# Editing a nanobody against a DUF4340 domain-containing protein

The target was a DUF4340 domain-containing protein from Anaerolineae.

Target sequence: MNELIEVTYTSDAGSILPELQWHEEIIVNEDAVTFLRNGKTPDTKVNAGTWNVQTDEKTLQALFSALKNVDCANIKRIEPTDPPDGGGTETYILRFADETTCSLYFDPGTSYENGDFVVKPVQNFMQALAFPPEALNRYID

Starting nanobody, numbered sequentially along the chain: QVQLVESGGALVQPGGSLRLSCAASGLTFIFFNMRWYRQAPGKEREWVAGMRRFDDSASYEDSVKGRFTISRDDARNTVYLQMNSLKPEDTAVYYCNVETADDYWGQGTQVTVSS

Predicted complex (target, then binder):
């Protein structure tokens, strides 16, 4: 049985000053949600940290239920014909018990045929999260 | 100290276009539900458009659908309202709002549509 065990969303800033560039991850297993943020330079202004994020068991179960039968072979990357200069990137990663993964990588202008079978459940899940107040600003004062 | 600052309001003729901006400090928009409201003289503040956190889709009040577009630039921590085909009845002070337990509001930007 190839069980879904982890869902990861990442977001990276692009096309801004290096000390303002951020990397964020939301890492989800059936027990917990972890949010982390890092800067990319020693003099970063990014509010870096790792936080536990609150949600309820029904919300976690709904995410895993929505994603467990996703047919990753039917998700096809569509390259943009005229990609924007710069911009951030995002990833959506499903990791299974046998260590295989299903990964959607979004650089600017990219889409995926059938990608909403992954993207929409993850976005809906993230909308239900209760982030700690200290995590809600990307930048140190 | 959360601050929301609207800009881009102006006097335009009917049929014209404007782009409003709402820039935030002290919070990061992707983590919050965002809304545009407007208030015409002598009227109650009314909802215009909204965008949920972590979602690239938007919702609109019926009278502005097809003419107004809300968007978010995560890198600049800014929300926009693109207003096309403006009508005199769009004349109002436009406010951005972050939906939290304490609701944050900007000070507003005046849009006037008149000949």
């Amino acid at each position: 049985m190839n069980e879904l065990i982890e869902v990861t969303y990442t977001s990276d800033a692009g096309s801004i000053l290096p000390e303002l560039q951020w990397h964020e991850e939301i890492i989800v297993n059936e027990d917990a949600v972890t949010f982390l943020r890092n800067g990319k330079t020693p003099d970063t202004k990014v509010n870096a940290g790792t936080w536990n994020v609150q949600t309820d068991e029904k919300t976690l179960q709904a995410l895993f239920s929505a994603l467990k039968n996703v047919d990753c072979a039917n998700i096809k990357r569509i390259e943009p014909t005229d990609p924007p200069d710069g911009g951030g990137t995002e990833t959506y990663i499903l990791r299974f018990a046998d260590e295989t993964t299903c990964s959607l990588y979004f650089d600017p202008g990219t889409s995926y045929e059938n990608g909403d079978f992954v993207v929409k459940p993850v976005q809906n899940f993230m909308q239900a999260l209760a982030f700690p107040p200290e995590a809600l600003n990307r930048y140190i004062d | 100290q959360v601050q929301l600052v609207e800009s881009g309001g102006a006097l335009v003729q009917p049929g014209g276009s404007l782009r409003l901006s709402c820039a935030a400090s002290g919070l990061t928009f992707i983590f919050f539900n965002m809304r545009w409201y407007r208030q015409a003289p002598g009227k109650e503040r009314e909802w215009v458009a909204g965008m949920r956190r972590f979602d690239d889709s938007a919702s609109y009040e019926d009278s502005v659908k097809g003419r107004f577009t809300i968007s978010r630039d995560d890198a600049r921590n800014t929300v926009y309202l693109q207003m096309n085909s403006l009508k005199p009845e769009d004349t109002a002070v436009y406010y951005c709002n972050v939906e939290t337990a304490d609701d944050y509001w900007g000070q507003g930007t005046q849009v006037t549509v008149s000949s």

Every structure and outcome described here was predicted by computation, and none was measured.

## Round 1: F32M

The edit F32M, in CDR1, ranked far worse than the starting design. The binder's Phe32 had rested against target Leu136, whereas with methionine no reliable binding pose emerged. Both side chains are hydrophobic, so the rigid, flat ring may have supplied a fit that a flexible chain could not.

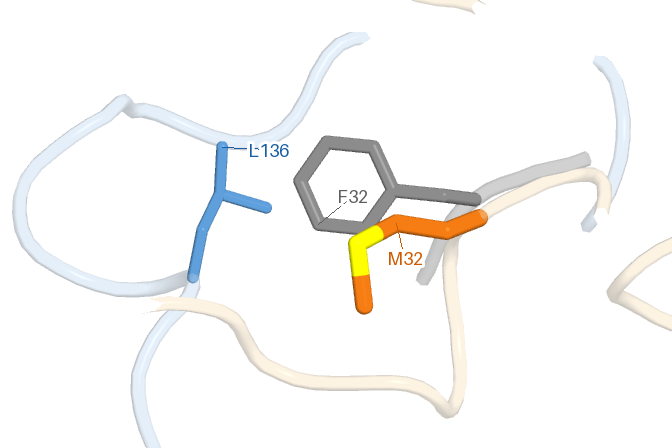
F32M is overlaid on the earlier pose beside target Leu136, with the old side chain gray, the new one orange and target residues blue. Each close-up shows one of several predicted models, with close polar atoms joined by dashes; a bond that most other predictions lack is treated as absent in the text.

## Round 2: F31Q/D55M

Combining F31Q in CDR1 with D55M in CDR2 gave a design that ranked far worse than the parent sequence. Phe31 had packed against target Phe35, Phe131 and Leu136, while Asp55 had formed a salt bridge with target Lys120 and a hydrogen bond with Gln127. The variant could not be placed with confidence. A polar amide suits a hydrophobic patch poorly, and methionine carries no charge, so either edit could have contributed.

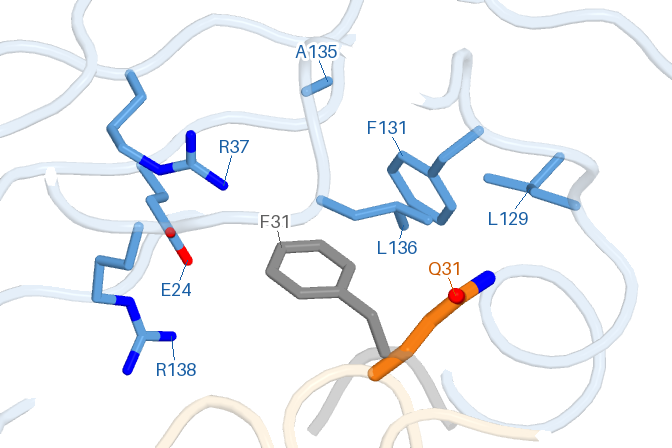
F31Q is shown with target residues including Leu129, Phe131 and Leu136.

## Round 3: R52K

With R52K in CDR2, the design ranked better and became the parent sequence. Arg52 had both packed against target Gln127 and hydrogen-bonded to it. Lys52 kept the packing and the positive charge but lost the hydrogen bond. Its slimmer tip may have fitted more easily, although these contacts alone do not explain the gain.

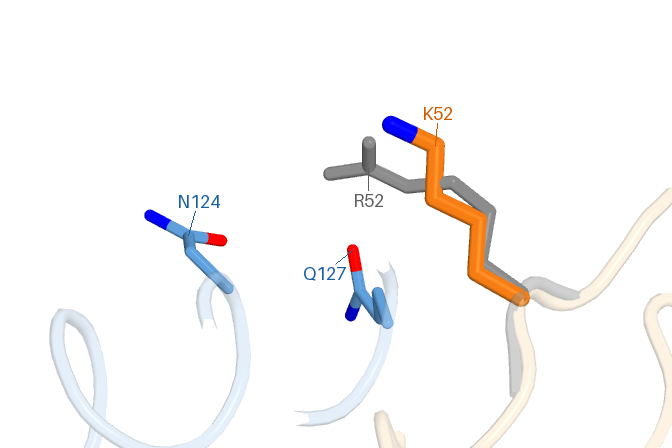
R52K is shown with target Asn124 and Gln127.

## Round 4: F31L/R53G

The pair F31L/R53G, spanning CDR1 and CDR2, ranked far worse. In the parent sequence, Arg53 lay against target Gln127, hydrogen-bonded to it through its own backbone, and also bonded to the target backbone at Gln127 and Leu129. Glycine removed that side chain, while leucine offered the target's hydrophobic patch less surface than Phe31 had. No dependable pose remained, and the two effects could not be separated.

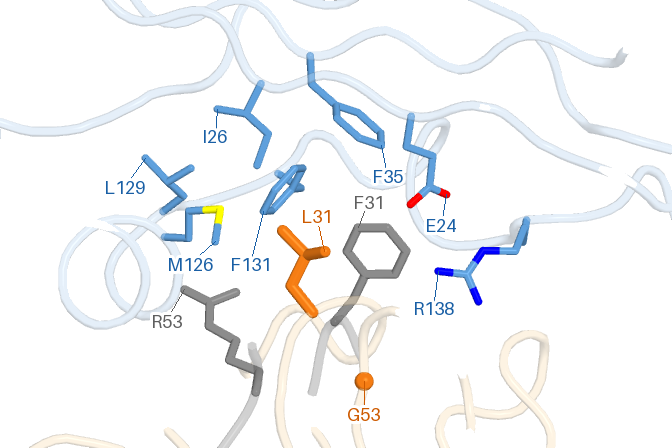
F31L/R53G is shown with target residues including Phe35, Met126, Leu129 and Phe131.

## Round 5: F54S

F54S, in CDR2, ranked far worse than the parent sequence. Phe54 had nestled among target Ile26, Met126 and Phe131. The nanobody now took a different pose, in which Ser54 made a backbone-to-backbone hydrogen bond with target Gly14. A small polar side chain probably could not cover the nonpolar surface that had held the ring.

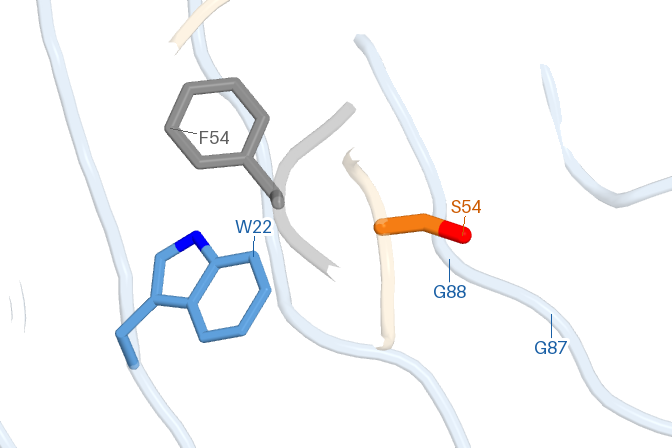
F54S is shown near target Trp22, Gly87 and Gly88, with the old binder overlaid on the new pose.

## Round 6: R53S

Introduced alone, R53S ranked far worse. The modelling found no convincing complex to replace the one in which Arg53 engaged target Gln127 and Leu129. Serine can donate a hydrogen bond, but it presumably lacked the reach and multiple donors that let arginine bond to the target backbone at both residues.

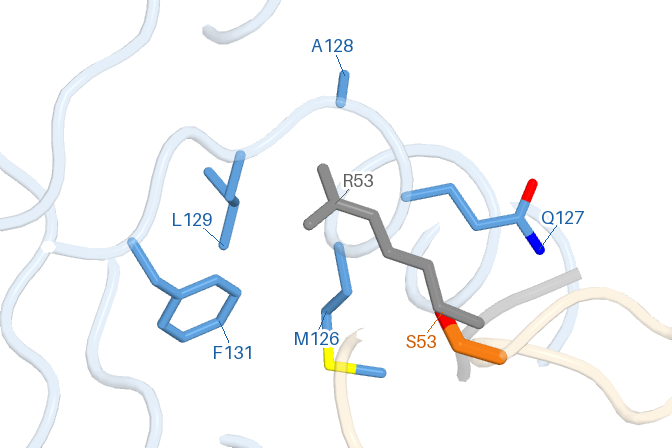
R53S is overlaid on the earlier pose beside target Met126, Gln127, Ala128, Leu129 and Phe131.

## Round 7: G26P/F54L

The design carrying G26P in CDR1 and F54L in CDR2 ranked far worse. Gly26 had only grazed target Asn137; in the altered pose, Pro26 grazed Leu129. Leu54 lay against target Gly88 and Thr89, having left the hydrophobic site of Phe54. Proline's restricted backbone, the loss of the aromatic ring, or both may have been responsible.

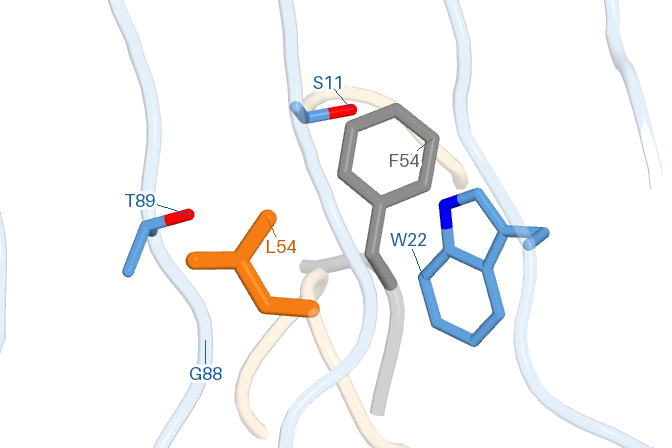
F54L is shown near target Ser11, Trp22, Gly88 and Thr89, with the old binder overlaid on the new pose.

## Round 8: L27I

The CDR1 edit L27I ranked far worse. Leu27 had made only glancing contact with target Leu136 and Asn137, yet its isomer shifted the pose and packed against target Gln127. So slight an original contact hardly accounts for the result. One possibility is that isoleucine, which branches closer to the backbone, disturbed the shape of the loop.

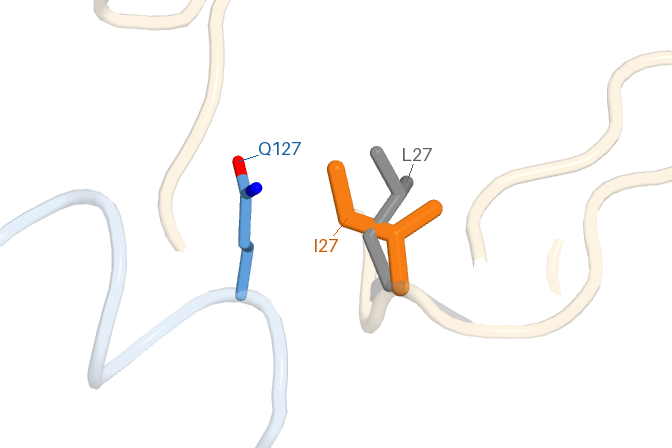
L27I is shown near target Gln127, with the old binder overlaid on the new pose.

## Round 9: T28W

Placing T28W in CDR1 produced a variant that ranked far worse. Thr28 had formed a backbone-to-backbone hydrogen bond with target Leu136, bonded to the backbone of Arg138 and packed against that residue. With tryptophan, the pose became uncertain. Such bonds require the chains to approach closely, which a bulky indole may have prevented, and the threonine hydroxyl was lost as well.

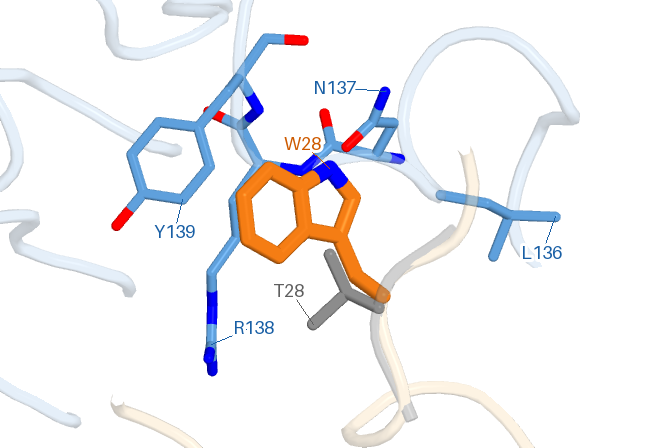
T28W is overlaid on the earlier pose beside target Leu136, Asn137, Arg138 and Tyr139.

## Round 10: I30W/K52Q

Together, I30W in CDR1 and K52Q in CDR2 ranked far worse. Ile30 had scarcely reached target Arg138. In a new pose, Trp30 bonded to Arg138 through its backbone and packed against target Phe35, Phe131 and Leu136, the patch Phe31 occupied in the parent sequence. Gln52 held no consistent contact, where Lys52 had leaned on target Gln127. Tryptophan may have competed with its neighbor for the patch, but neither edit was tested alone.

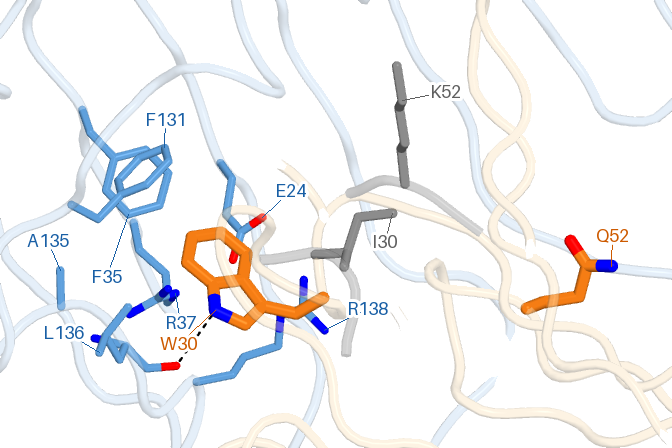
I30W/K52Q is shown with target residues including Phe35, Phe131, Leu136 and Arg138.

## Round 11: R53Y/F54Q

The adjacent CDR2 edits R53Y/F54Q ranked worse than the parent sequence. The pose changed, and both positions left their partners around target Met126, Gln127 and Phe131. Tyr53 hydrogen-bonded to target Tyr9 and Ser11 and packed against Trp22 and Arg138. Gln54 bonded to target Ser11 and the backbone of Asp12, Gly14, Gly88 and Thr89, while resting on Trp22 and Gly88. This polar network apparently did not make up for the original arrangement.

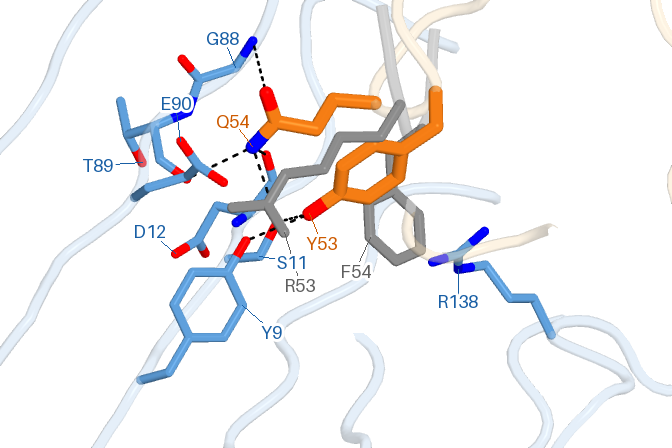
R53Y/F54Q is shown near target residues including Tyr9, Ser11, Gly88 and Arg138, with the old binder overlaid on the new pose.

## Round 12: R53T

R53T ranked far worse. The contacts of Arg53 with target Gln127 and Leu129 gave way to a complex that could not be modelled reliably. Threonine, like serine, is short and neutral, reinforcing the inference that this position needed arginine's length and hydrogen-bond donors.

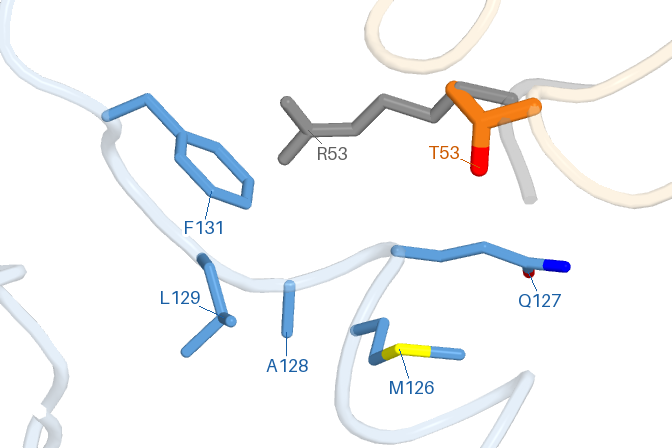
R53T is overlaid on the earlier pose beside target Met126, Gln127, Ala128, Leu129 and Phe131.

## Round 13: L27F

With L27F, the nanobody ranked far worse. Leu27 had merely brushed target Leu136 and Asn137, but phenylalanine left no well-defined pose. Since isoleucine had also fared poorly, the particular shape of leucine seemed to matter more than hydrophobicity, perhaps in supporting CDR1.

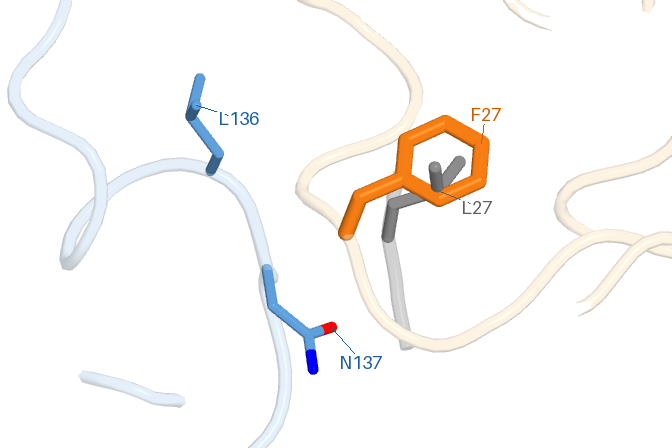
L27F is overlaid on the earlier pose beside target Leu136 and Asn137.

## Round 14: L27F/D55S

Pairing the edits L27F/D55S also gave a design that ranked far worse than the parent sequence. Serine removed the charge with which Asp55 had engaged target Lys120, and no trustworthy pose was found. Because L27F had behaved the same way alone, this round revealed little about Ser55.

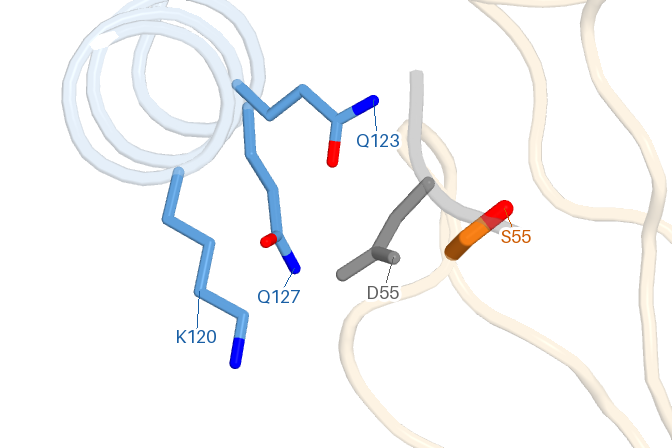
D55S is shown with target Lys120, Gln123 and Gln127.

## Round 15: G26R/D55S

The combination G26R/D55S ranked better, and both edits were carried forward. Where Gly26 had lightly touched target Asn137, the long, positive side chain of Arg26 formed a salt bridge with target Asp141. Ser55 gave up the salt bridge to target Lys120 but retained a hydrogen bond to Gln127. The new ion pair was a plausible source of the gain, although neither edit was isolated.

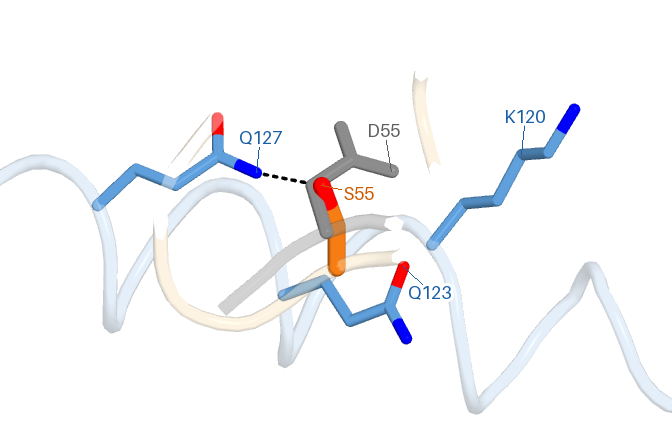
D55S is shown with target Lys120, Gln123 and Gln127.

## Round 16: R26P/S55D

Against the new parent sequence, R26P/S55D ranked far worse. The pose shifted, leaving Pro26 faintly touching target Gln127 and Leu129, without the salt bridge to Asp141. Asp55 only skimmed target Ile16, whereas Ser55 had bonded to Gln127. Aspartate had been compatible with the original pose, and both Pro26 variants had moved, so proline was the likelier cause.

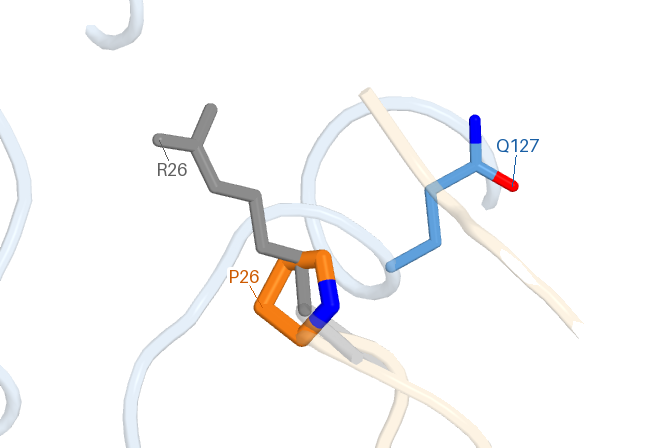
R26P is shown near target Gln127, with the old binder overlaid on the new pose.

## The resulting design

The best design came from round 15 and carried G26R/R52K/D55S. It ranked far better than the starting nanobody, and its interface was predicted with confidence.

Final sequence: QVQLVESGGALVQPGGSLRLSCAASRLTFIFFNMRWYRQAPGKEREWVAGMKRFSDSASYEDSVKGRFTISRDDARNTVYLQMNSLKPEDTAVYYCNVETADDYWGQGTQVTVSS

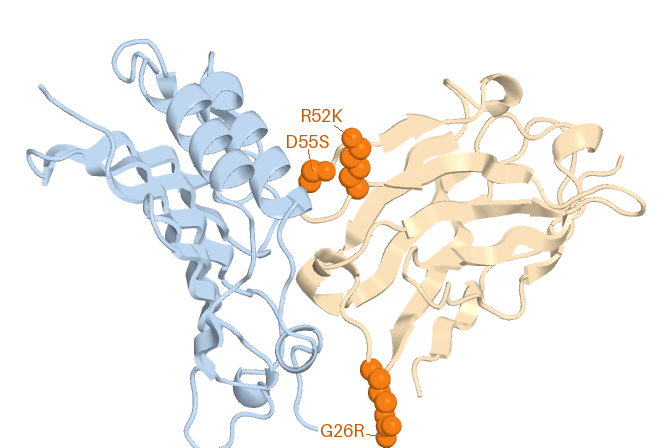
The whole final complex is shown with the target pale blue, the binder pale orange and the side chains that differ from the start as orange spheres.

## What the target wants from a binder

The predictions favored aromatic rings over the target's hydrophobic surface: binder Phe31 against Phe35, Phe131 and Leu136, Phe32 against Leu136, and Phe54 against Ile26, Met126 and Phe131. Every replacement ranked worse, although position 31 was changed only alongside other edits.

Around target Gln127, they favored binder Arg53 for its bonds to the target backbone, lysine over arginine at position 52, and a small hydrogen-bonding residue at 55. Along target residues 136 to 141, they favored compact Thr28 close to the backbone and, more tentatively, Arg26 opposite Asp141. The framework residue Asp74, never edited, packed against target Trp22 and formed a salt bridge with Arg138.

The predictions argued against shortening binder Arg53, trading the aromatic rings for polar or aliphatic side chains, and placing tryptophan at 28. Proline at 26 and tryptophan at 30 were also suspect, on evidence from paired edits. Leu27 was best left in place despite its slight contact with the target, and new contacts gained by shifting the pose never brought a better ranking.